The target is a NinB family protein from Hyphomicrobiales.

Target sequence: MSDRFVDTEQARQMLILFIQAQKLPFTATLAPGKHRTTAQNRLQRKWMTEIAEQMPDEKAEYWRGYCKLRFGVPMLRAENEEFRAKYDAVVKPLSYEQKIAIMSEPLDLPVTRIMTTKQKTAYLDEIFRHFSEQGVILTIPDDPSLIGQPERRKVA

Starting antibody Fv, with heavy chain (HC) and light chain (LC) each numbered sequentially: VH: EVQLVESGGGLVQPGRSLRLSCAASGFNFGLYEMHWVRQAPGKGLEWVSGIKPLFDTTGYADSVKGRFTISRDNAKNSLYLQMNSLRAEDTALYYCAKLRFSPDEGSYFFDVWGQGTMVTVSS VL: DIQMTQSPSSVSASVGDRVTITCRATQGIYSNLAWYQQKPGKAPKLLIYAASSLQSGVPSRFSGSGSGTDFTLTISSLQPEDFATYYCQQSYDEPFTFGGGTKVEIK

This is the structural model for those sequences.
């Protein structure tokens, strides 16, 4: 069973038809529509695996930390004053190796978890471009969802 | 060498439509966010619309929202602006611009601009 | 929407003069500001990004400073080729808004 994003009257009508076809009993949950973030998280994990398969010198967890450091930290530093102040005081003076280690498990500095939806979209775009220009083949999402569409946020 | 070349401008009456094109070369067009920026004669620069590379997410200035539609065709390395219900205040030189991200600074900017195509809306 | 107020609207200056152009945002944009130069009949050309980073190929007499809401472009010693209109632009949030421009003219 999958999430359905409902942002048009037509999508609502399709949801009603879907519900009518379901066998009882079932549970349904309605929440403010942000399912795009969950899809983005799954896509990121898939890409880290694909990168590691094609650049085998490092594991997927290394590449996850690499992307956080190279793309995530700059986006947060540019748009989140609290993050920038603390990061610049504590993390920025460290060596590259130490920064990568902090971005990866078990330390796993929070980066993508504190991004806005807008920032996470930009983050995925920059990852895709970076590795594609190096010849890495990343799976292009075959869903723009037939039911939902990406939403944009305009606030920091 | 990166180049952007706009076309499709002209003289049209209010309420009519035009479709602008921007031909891109010298870079992997499908990987970059692309924008339209316009400049009315003797006036400053005004952002019009943008389109992201991966999810084709679009943005519009309030002054054109609902009337203009940005699109892209990555196979043709082309950016488009469909302009409907044109008004006199849409008269401007329309530039195609490429958006760049600086990883060191975490900032975006327009690194390459086309020469522009002139749209004149008058009776 | 974030509005950018640029001043002055024009400057008359001589070759060798120091020129200062200011740009103010209606809300904090951190360092998400770019400066462009535009000569008559030409497309804008990027000078400065991220408030203070000099684009490759741009002469070192150009410098940018500021963060938050207040930003400055400085030309330390004006050259004949610097007579142009200069625009600031915030890249923090859509719509990506521009300042009204500053025309630098020969005195």
């Amino acid at each position: 069973m999958s999430d359905r994003f409902v942002d048009t009257e037509q999508a609502r009508q399709m949801l009603i038809l879907f519900i009518q076809a379901q066998k009882l009993p079932f549970t349904a949950t309605l929440a403010p529509g942000k399912h795009r973030t969950t899809a983005q998280n799954r896509l990121q994990r898939k890409w880290m695996t694909e990168i590691a398969e094609q650049m085998p010198d490092e594991k997927a967890e290394y590449w996850r930390g690499y992307c956080k450091l190279r793309f995530g930290v700059p986006m947060l530093r540019a748009e989140n004053e609290e993050f920038r102040a603390k990061y610049d005081a504590v993390v920025k003076p460290l060596s590259y190796e130490q920064k990568i280690a902090i971005m990866s498990e078990p330390l796993d500095l929070p980066v993508t978890r504190i991004m806005t939806t807008k920032q996470k979209t930009a983050y995925l775009d920059e990852i895709f471009r970076h590795f594609s220009e190096q010849g890495v083949i990343l799976t292009i999402p075959d869903d723009p969802s037939l039911i939902g569409q990406p939403e944009r946020r305009k606030v920091a | 060498e990166v180049q952007l070349v706009e076309s499709g401008g002209g003289l049209v009456q209010p309420g009519r439509s035009l479709r602008l094109s921007c031909a891109a070369s010298g870079f992997n067009f499908g990987l970059y966010e692309m924008h339209w920026v316009r400049q009315a004669p003797g006036k400053g620069l005004e952002w019009v619309s943008g389109i992201k590379p991966l999810f084709d997410t679009t943005g519009y200035a309030d002054s054109v929202k609902g009337r203009f539609t940005i699109s892209r065709d990555n196979a043709k390395n082309s950016l488009y602006l469909q302009m409907n219900s044109l008004r006199a205040e849409d008269t401007a030189l329309y530039y195609c611009a490429k958006l760049r991200f600086s990883p060191d600074e975490g900032s975006y900017f327009f690194d390459v601009w086309g020469q522009g195509t002139m749209v004149t809306v008058s009776s | 929407d974030i509005q950018m107020t640029q001043s002055p609207s024009s400057v008359s200056a001589s070759v060798g003069d120091r020129v200062t152009i200011t740009c103010r945002a209606t809300q904090g944009i951190y360092s998400n500001l770019a400066w462009y130069q535009q000569k008559p009949g030409k497309a804008p050309k990027l000078l400065i990004y991220a408030a203070s980073s000099l684009q490759s190929g741009v002469p070192s007499r150009f410098s940018g400073s500021g963060s938050g809401t207040d930003f400055t472009l400085t030309i330390s010693s004006l050259q004949p080729e610097d007579f142009a209109t200069y625009y600031c632009q915030q890249s923090y949030d859509e719509p990506f808004t521009f300042g009204g421009g500053t025309k630098v003219e020969i005195k």

All structures and binding effects described here are computed predictions, not experimental results.

Mutant HC K52L + LC D93E is predicted to behave as a compromised binder next to the baseline, here the starting design. In the baseline, HC Lys52 in CDR-H2 rests against target Thr121, and LC Asp93 in CDR-L3 forms a salt bridge with target Lys118. Leucine removes a positive charge and glutamate lengthens an acid, but the mutant cannot be placed reliably on the target, so neither effect can be traced. Both replacements are dropped.

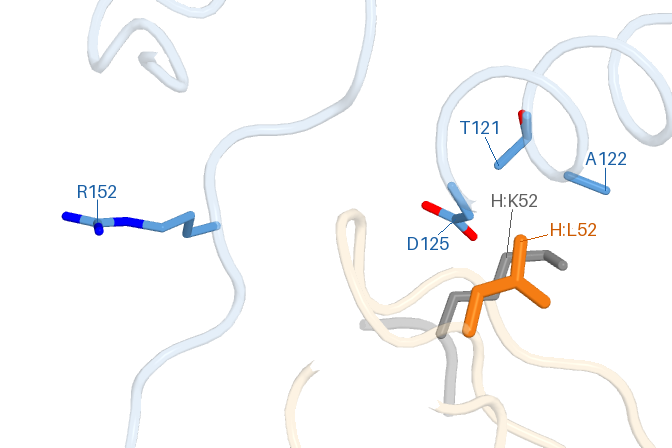
HC K52L with target Thr121, Ala122, Asp125 and Arg152; in the close-ups, old side chains are gray, new ones orange and target residues blue. In every panel, a dashed line is a polar contact in that particular model; a bond that most other predictions lack is treated as absent in the text.

Relative to the baseline, HC K52L + HC G59M weakens the predicted association with the target. HC Gly59 has no stable contact to lose, and again no dependable pose emerges. The shared Leu52 is the natural suspect, although it has a partner replacement each time. The baseline stands.

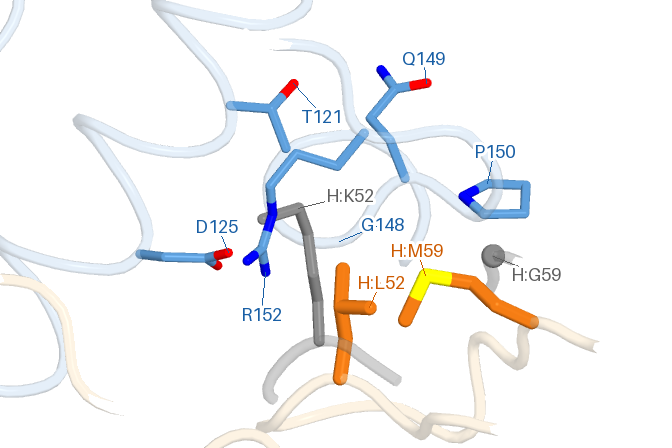
HC K52L + HC G59M with target Thr121, Asp125, Gly148, Gln149, Pro150 and Arg152.

HC K52R + HC E105Y seems, in the model, to enhance affinity. HC Arg52 keeps the contact with target Thr121 and adds a salt bridge to Asp125, plausibly through the reach of its broad guanidinium group. HC position 105 in CDR-H3 only grazes the target with either side chain, making arginine the likelier contributor.

The pose also shifts: HC Leu54 gains target Ile140, HC Phe55 leaves Pro141, and HC Tyr108 loses its hydrogen bond to Glu126. HC Glu33 now lies near the like-charged target Asp125. Both replacements enter the baseline.

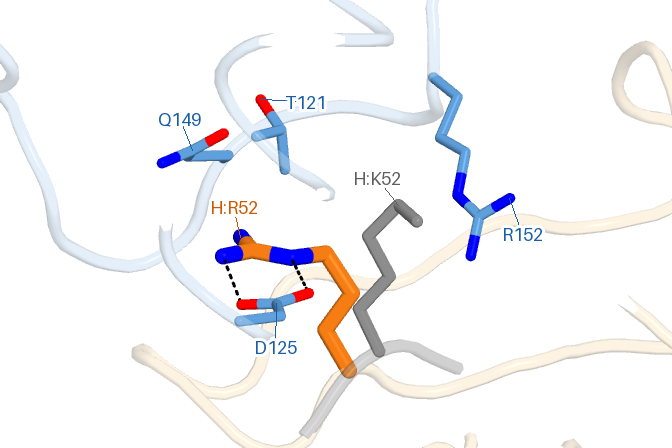
HC K52R with target Thr121, Asp125, Gln149 and Arg152.

With HC T57F + LC E94N, binding is expected to decrease sharply relative to the baseline. HC Thr57 lies against target Gln149 and Pro150, while LC Glu94 brushes Arg152. A phenyl ring may be too bulky, or the lost negative charge may matter, but without a trustworthy pose these remain guesses. Neither is kept.

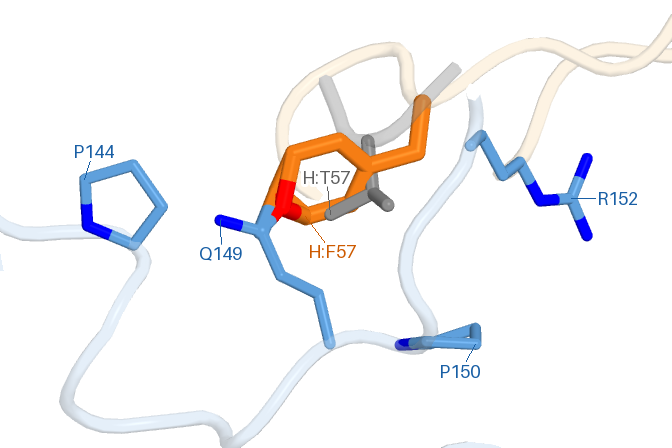
HC T57F with target Pro144, Gln149, Pro150 and Arg152.

The predicted affinity conferred by LC S31K exceeds that of the baseline. Neither serine nor lysine at this CDR-L1 position holds a steady contact with the target. Its neighbor LC Tyr30 trades target Glu79, including a backbone hydrogen bond, for Arg84, and HC Leu54 leaves Asp125. These contacts do not explain the gain, though longer-range attraction to the target's nearby glutamates is possible. LC Lys31 joins the baseline.

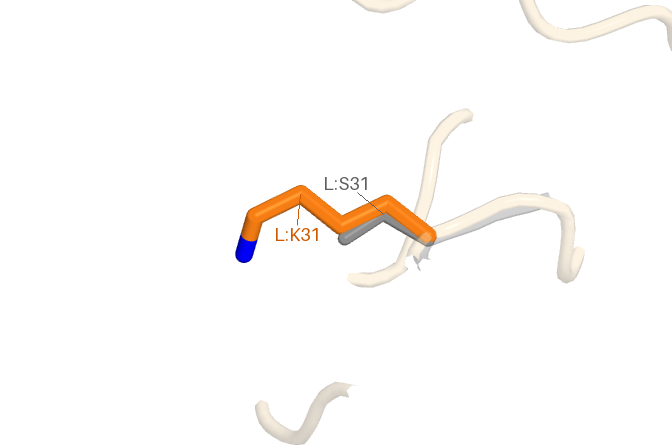
LC S31K, with the old binder laid onto the new pose and no target residue close enough to draw.

The mutant LC E94D + LC P95Q is modelled as about as tight a binder as the baseline. In the current pose, LC Glu94 makes a backbone hydrogen bond with target Arg152, whereas the shorter Asp94 forms a salt bridge with Lys118. LC position 95 stays uninvolved. One polar interaction apparently substitutes for another, and the baseline is retained.

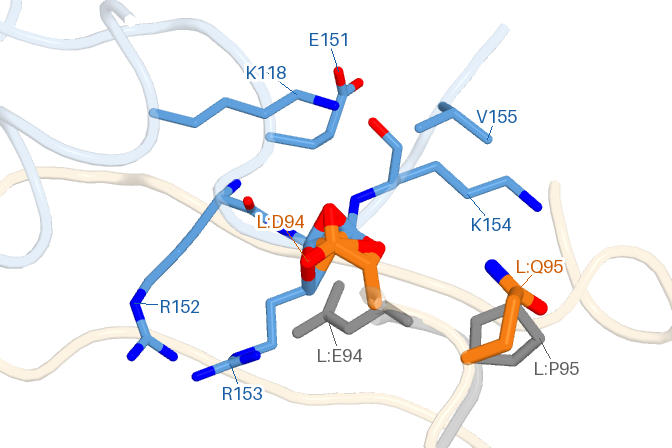
LC E94D + LC P95Q with target Lys118, Glu151, Arg152, Arg153, Lys154 and Val155.

Mutant HC E33W + HC Y105E is predicted to behave as an improved binder. Tryptophan in CDR-H1 makes no lasting target contact, but it removes the acid beside target Asp125, which probably relieves repulsion. HC position 105 returns to glutamate and gives up only glancing contacts with target Pro74 and Ala78.

Elsewhere, hydrogen bonds form from HC Tyr108 to target Glu126, HC Thr57 to Arg36, and LC Asn32 to the Ala78 backbone. The pair is carried forward, though the individual contributions cannot be separated.

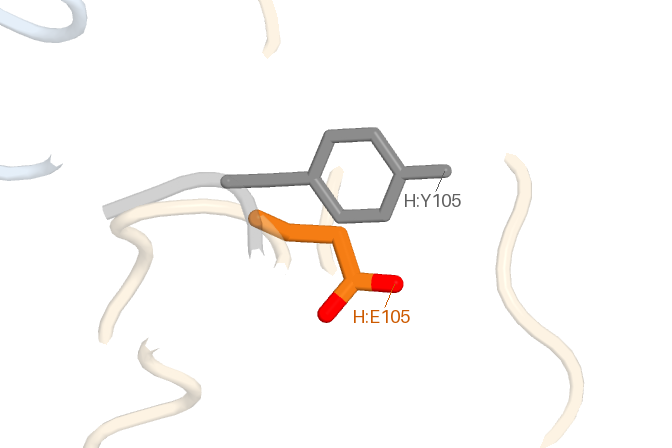
HC Y105E, with no target residue close enough to draw.

Relative to the baseline, HC T58V + HC Y108L greatly weakens the modelled association. HC Tyr108 in CDR-H3 both leans on target Glu126 and hydrogen-bonds to it, and leucine does neither. HC Thr58 merely skims target Pro150, so the tyrosine looks like the greater loss. As the pose shifts, HC Arg52 also leaves target Ala122 and HC Thr57 loses Arg36. The mutant is set aside.

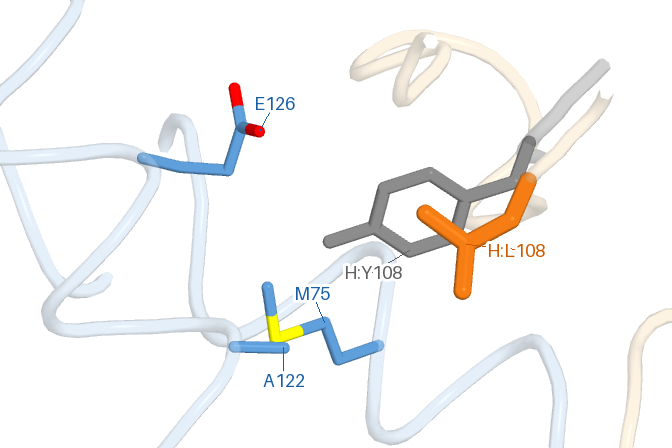
HC Y108L with target Met75, Ala122 and Glu126.

HC T57S seems to leave predicted affinity intact. The hydrogen bond from HC Thr57 to target Arg36 gives way to light contacts with Arg36, Gly148, Gln149 and Arg152. That bond therefore appears to be worth little, at least when another small polar residue fills the position. The baseline keeps threonine.

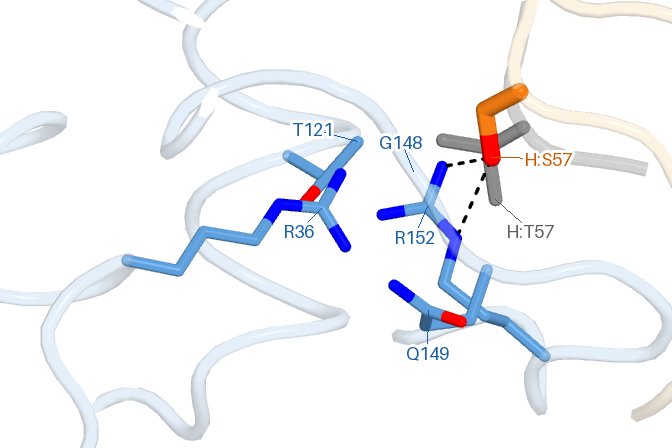
HC T57S with target Arg36, Thr121, Gly148, Gln149 and Arg152.

Once HC P53S + HC G106E is introduced, binding is expected to fall far below the baseline. HC Pro53 sits against target Asp125, and HC Gly106 just reaches Pro74 and Ala78. Serine could loosen CDR-H2, while glutamate could crowd the target or restrict the CDR-H3 backbone. The model settles on no reliable pose to distinguish these ideas, and both replacements are discarded.

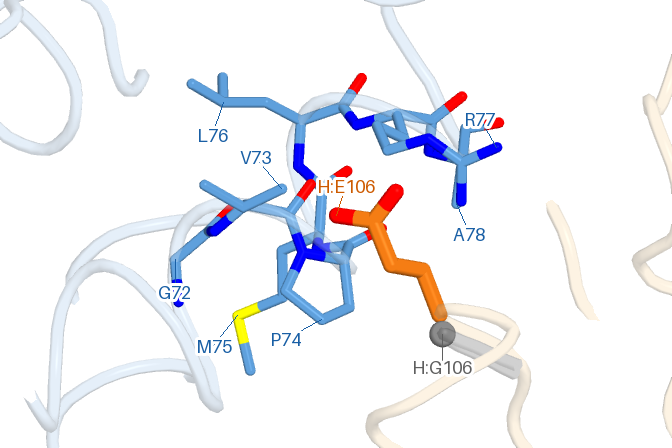
HC G106E, laid onto the earlier design's pose, with target Gly72, Val73, Pro74, Met75, Leu76, Arg77 and Ala78.

The computed affinity conferred by HC Y32L + HC Y108F trails that of the baseline by a wide margin. HC Tyr32 in CDR-H1 lies along target Arg129 and hydrogen-bonds to Glu133, and leucine loses both interactions. HC Phe108 retains a ring but, lacking the hydroxyl, meets target Ala122 instead of Glu126 in a shifted pose. Each replacement removes a hydrogen bond to a glutamate, so either could be costly. Both tyrosines stay.

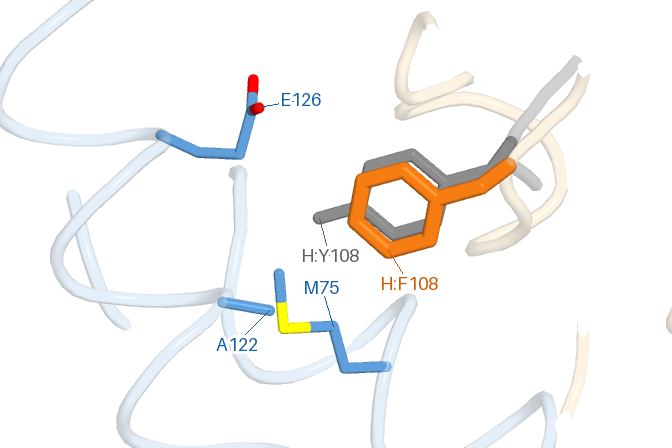
HC Y108F with target Met75, Ala122 and Glu126.

The mutant HC Y32I + HC G59F is modelled as a much looser binder than the baseline. HC Ile32 only grazes target Arg129 and cannot hydrogen-bond to Glu133. HC Phe59 finds target Pro150, but the pose moves, parting HC Leu31 from Arg129, HC Arg52 from Ala122 and HC Pro53 from Asp125. Together with the leucine result, this suggests that an aliphatic side chain is a poor substitute for HC Tyr32. The baseline is unchanged.

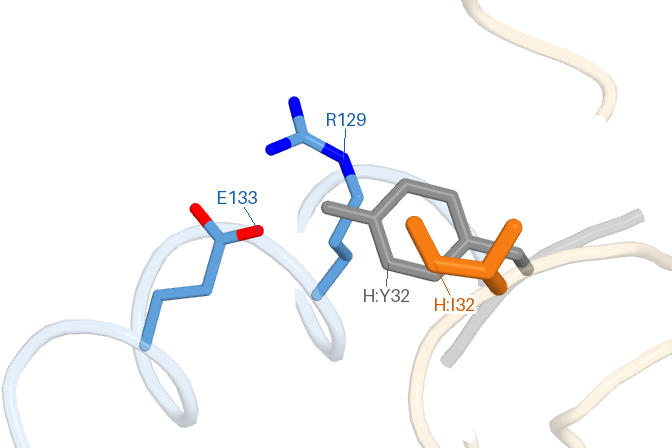
HC Y32I with target Arg129 and Glu133.

Mutant HC L54R + HC D56N is predicted to behave as a severely compromised binder. HC Leu54 nestles among target Trp47, Phe128 and Ile140, a hydrophobic patch ill suited to a charge. The antibody adopts a different pose, with HC Arg54 against target Met55 and Trp63 and salt-bridged to Asp57. HC position 56 makes no steady contact either way, pointing to the lost leucine as the likelier cause. Neither replacement is kept.

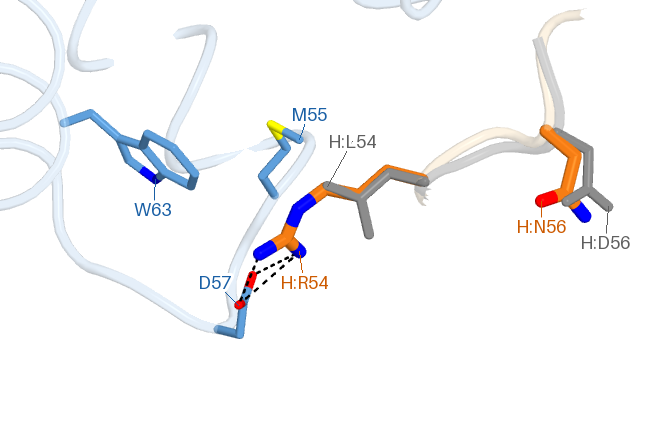
HC L54R + HC D56N, the old binder laid onto the new pose, with target Met55, Asp57 and Trp63.

Relative to the baseline, HC R52L greatly weakens the predicted association. Leucine still touches target Thr121 but loses Ala122 and the salt bridge to Asp125. HC Trp33 picks up Ala122 and a hydrogen bond to Asp125, evidently without compensating. HC Leu54 also loses target Trp47, HC Phe55 loses Ile140, and HC Tyr108 loses its bond to Glu126. This lone replacement isolates the value of Arg52, which stays, and agrees with both earlier Leu52 mutants.

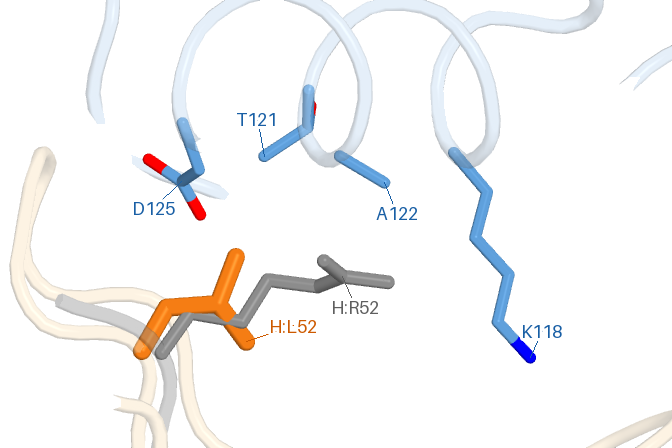
HC R52L with target Lys118, Thr121, Ala122 and Asp125.

HC F29L + HC L31Y seems to enhance computed affinity. HC Tyr31 meets the same target residues as leucine, namely Phe128, Arg129, Ser132 and Glu133, and its larger, hydroxyl-tipped ring may cover this mixed surface better. HC position 29 stays off the interface but could influence the shape of CDR-H1.

In the shifted pose, HC Tyr32 packs against target Glu133, HC Pro53 gains Phe128 and HC Leu54 gains Leu124. Meanwhile HC Arg52 leaves target Ala122, HC Phe55 leaves Leu43, and HC Thr57 loses its bond to Arg36. Both replacements are adopted.

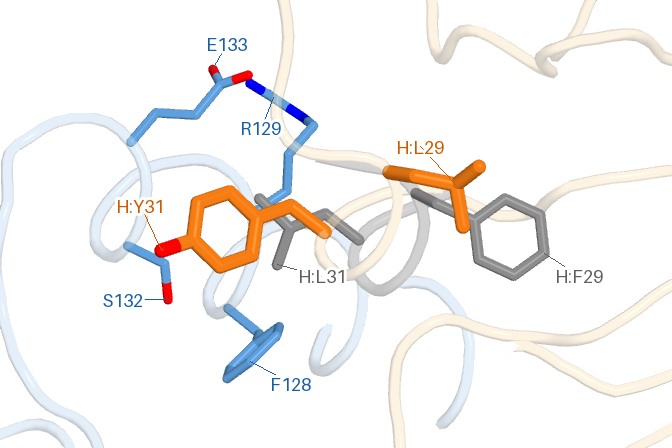
HC F29L + HC L31Y with target Phe128, Arg129, Ser132 and Glu133.

The best design overall carries HC F29L + HC L31Y + HC E33W + HC K52R + LC S31K. It is predicted to bind far better than the starting antibody, with a confidently modelled interface.

Final sequence: VH: EVQLVESGGGLVQPGRSLRLSCAASGFNLGYYWMHWVRQAPGKGLEWVSGIRPLFDTTGYADSVKGRFTISRDNAKNSLYLQMNSLRAEDTALYYCAKLRFSPDEGSYFFDVWGQGTMVTVSS VL: DIQMTQSPSSVSASVGDRVTITCRATQGIYKNLAWYQQKPGKAPKLLIYAASSLQSGVPSRFSGSGSGTDFTLTISSLQPEDFATYYCQQSYDEPFTFGGGTKVEIK

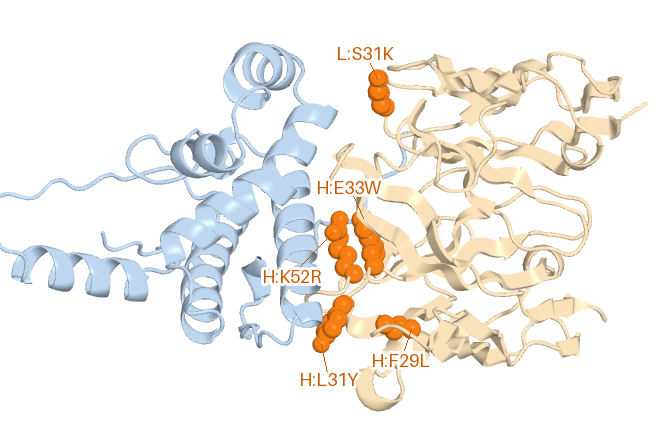
The whole final complex, with the target pale blue, the binder pale orange and side chains that differ from the start as orange spheres.

The predictions favor a binder that complements the target helix running from Lys118 to Glu133. Its acids call for arginine at HC 52, facing Asp125, and tyrosines at HC 108 and HC 32, hydrogen-bonded to Glu126 and Glu133. Tyrosine at HC 31 suits the surface around Phe128 and Arg129, and an uncharged residue appears preferable at HC 33.

Nonpolar side chains carry the adjoining contacts: HC Pro53 on target Phe128, HC Leu54 among Trp47, Leu124, Phe128 and Ile140, HC Phe55 on Ile140, Leu146 and Ile147, and HC Phe101 on Phe71 and Met75. LC Tyr30, Asn32 and Tyr92 gather around target Glu79, while LC Asp93 pairs with Lys118. Of these, HC Phe55, HC Phe101 and the LC trio are supported by the structures alone. LC Lys31 is favored despite having no steady contact.

The clearest thing to avoid is leucine at HC 52. Paired replacements also argue, less directly, against removing the tyrosines at HC 32 and HC 108, giving up HC Pro53, charging HC 54 or HC 106, and adding bulk at HC 57 or HC 59. The predictions favor preserving the hydrophobic contacts and offering the target's carboxylates a positive charge or a hydroxyl.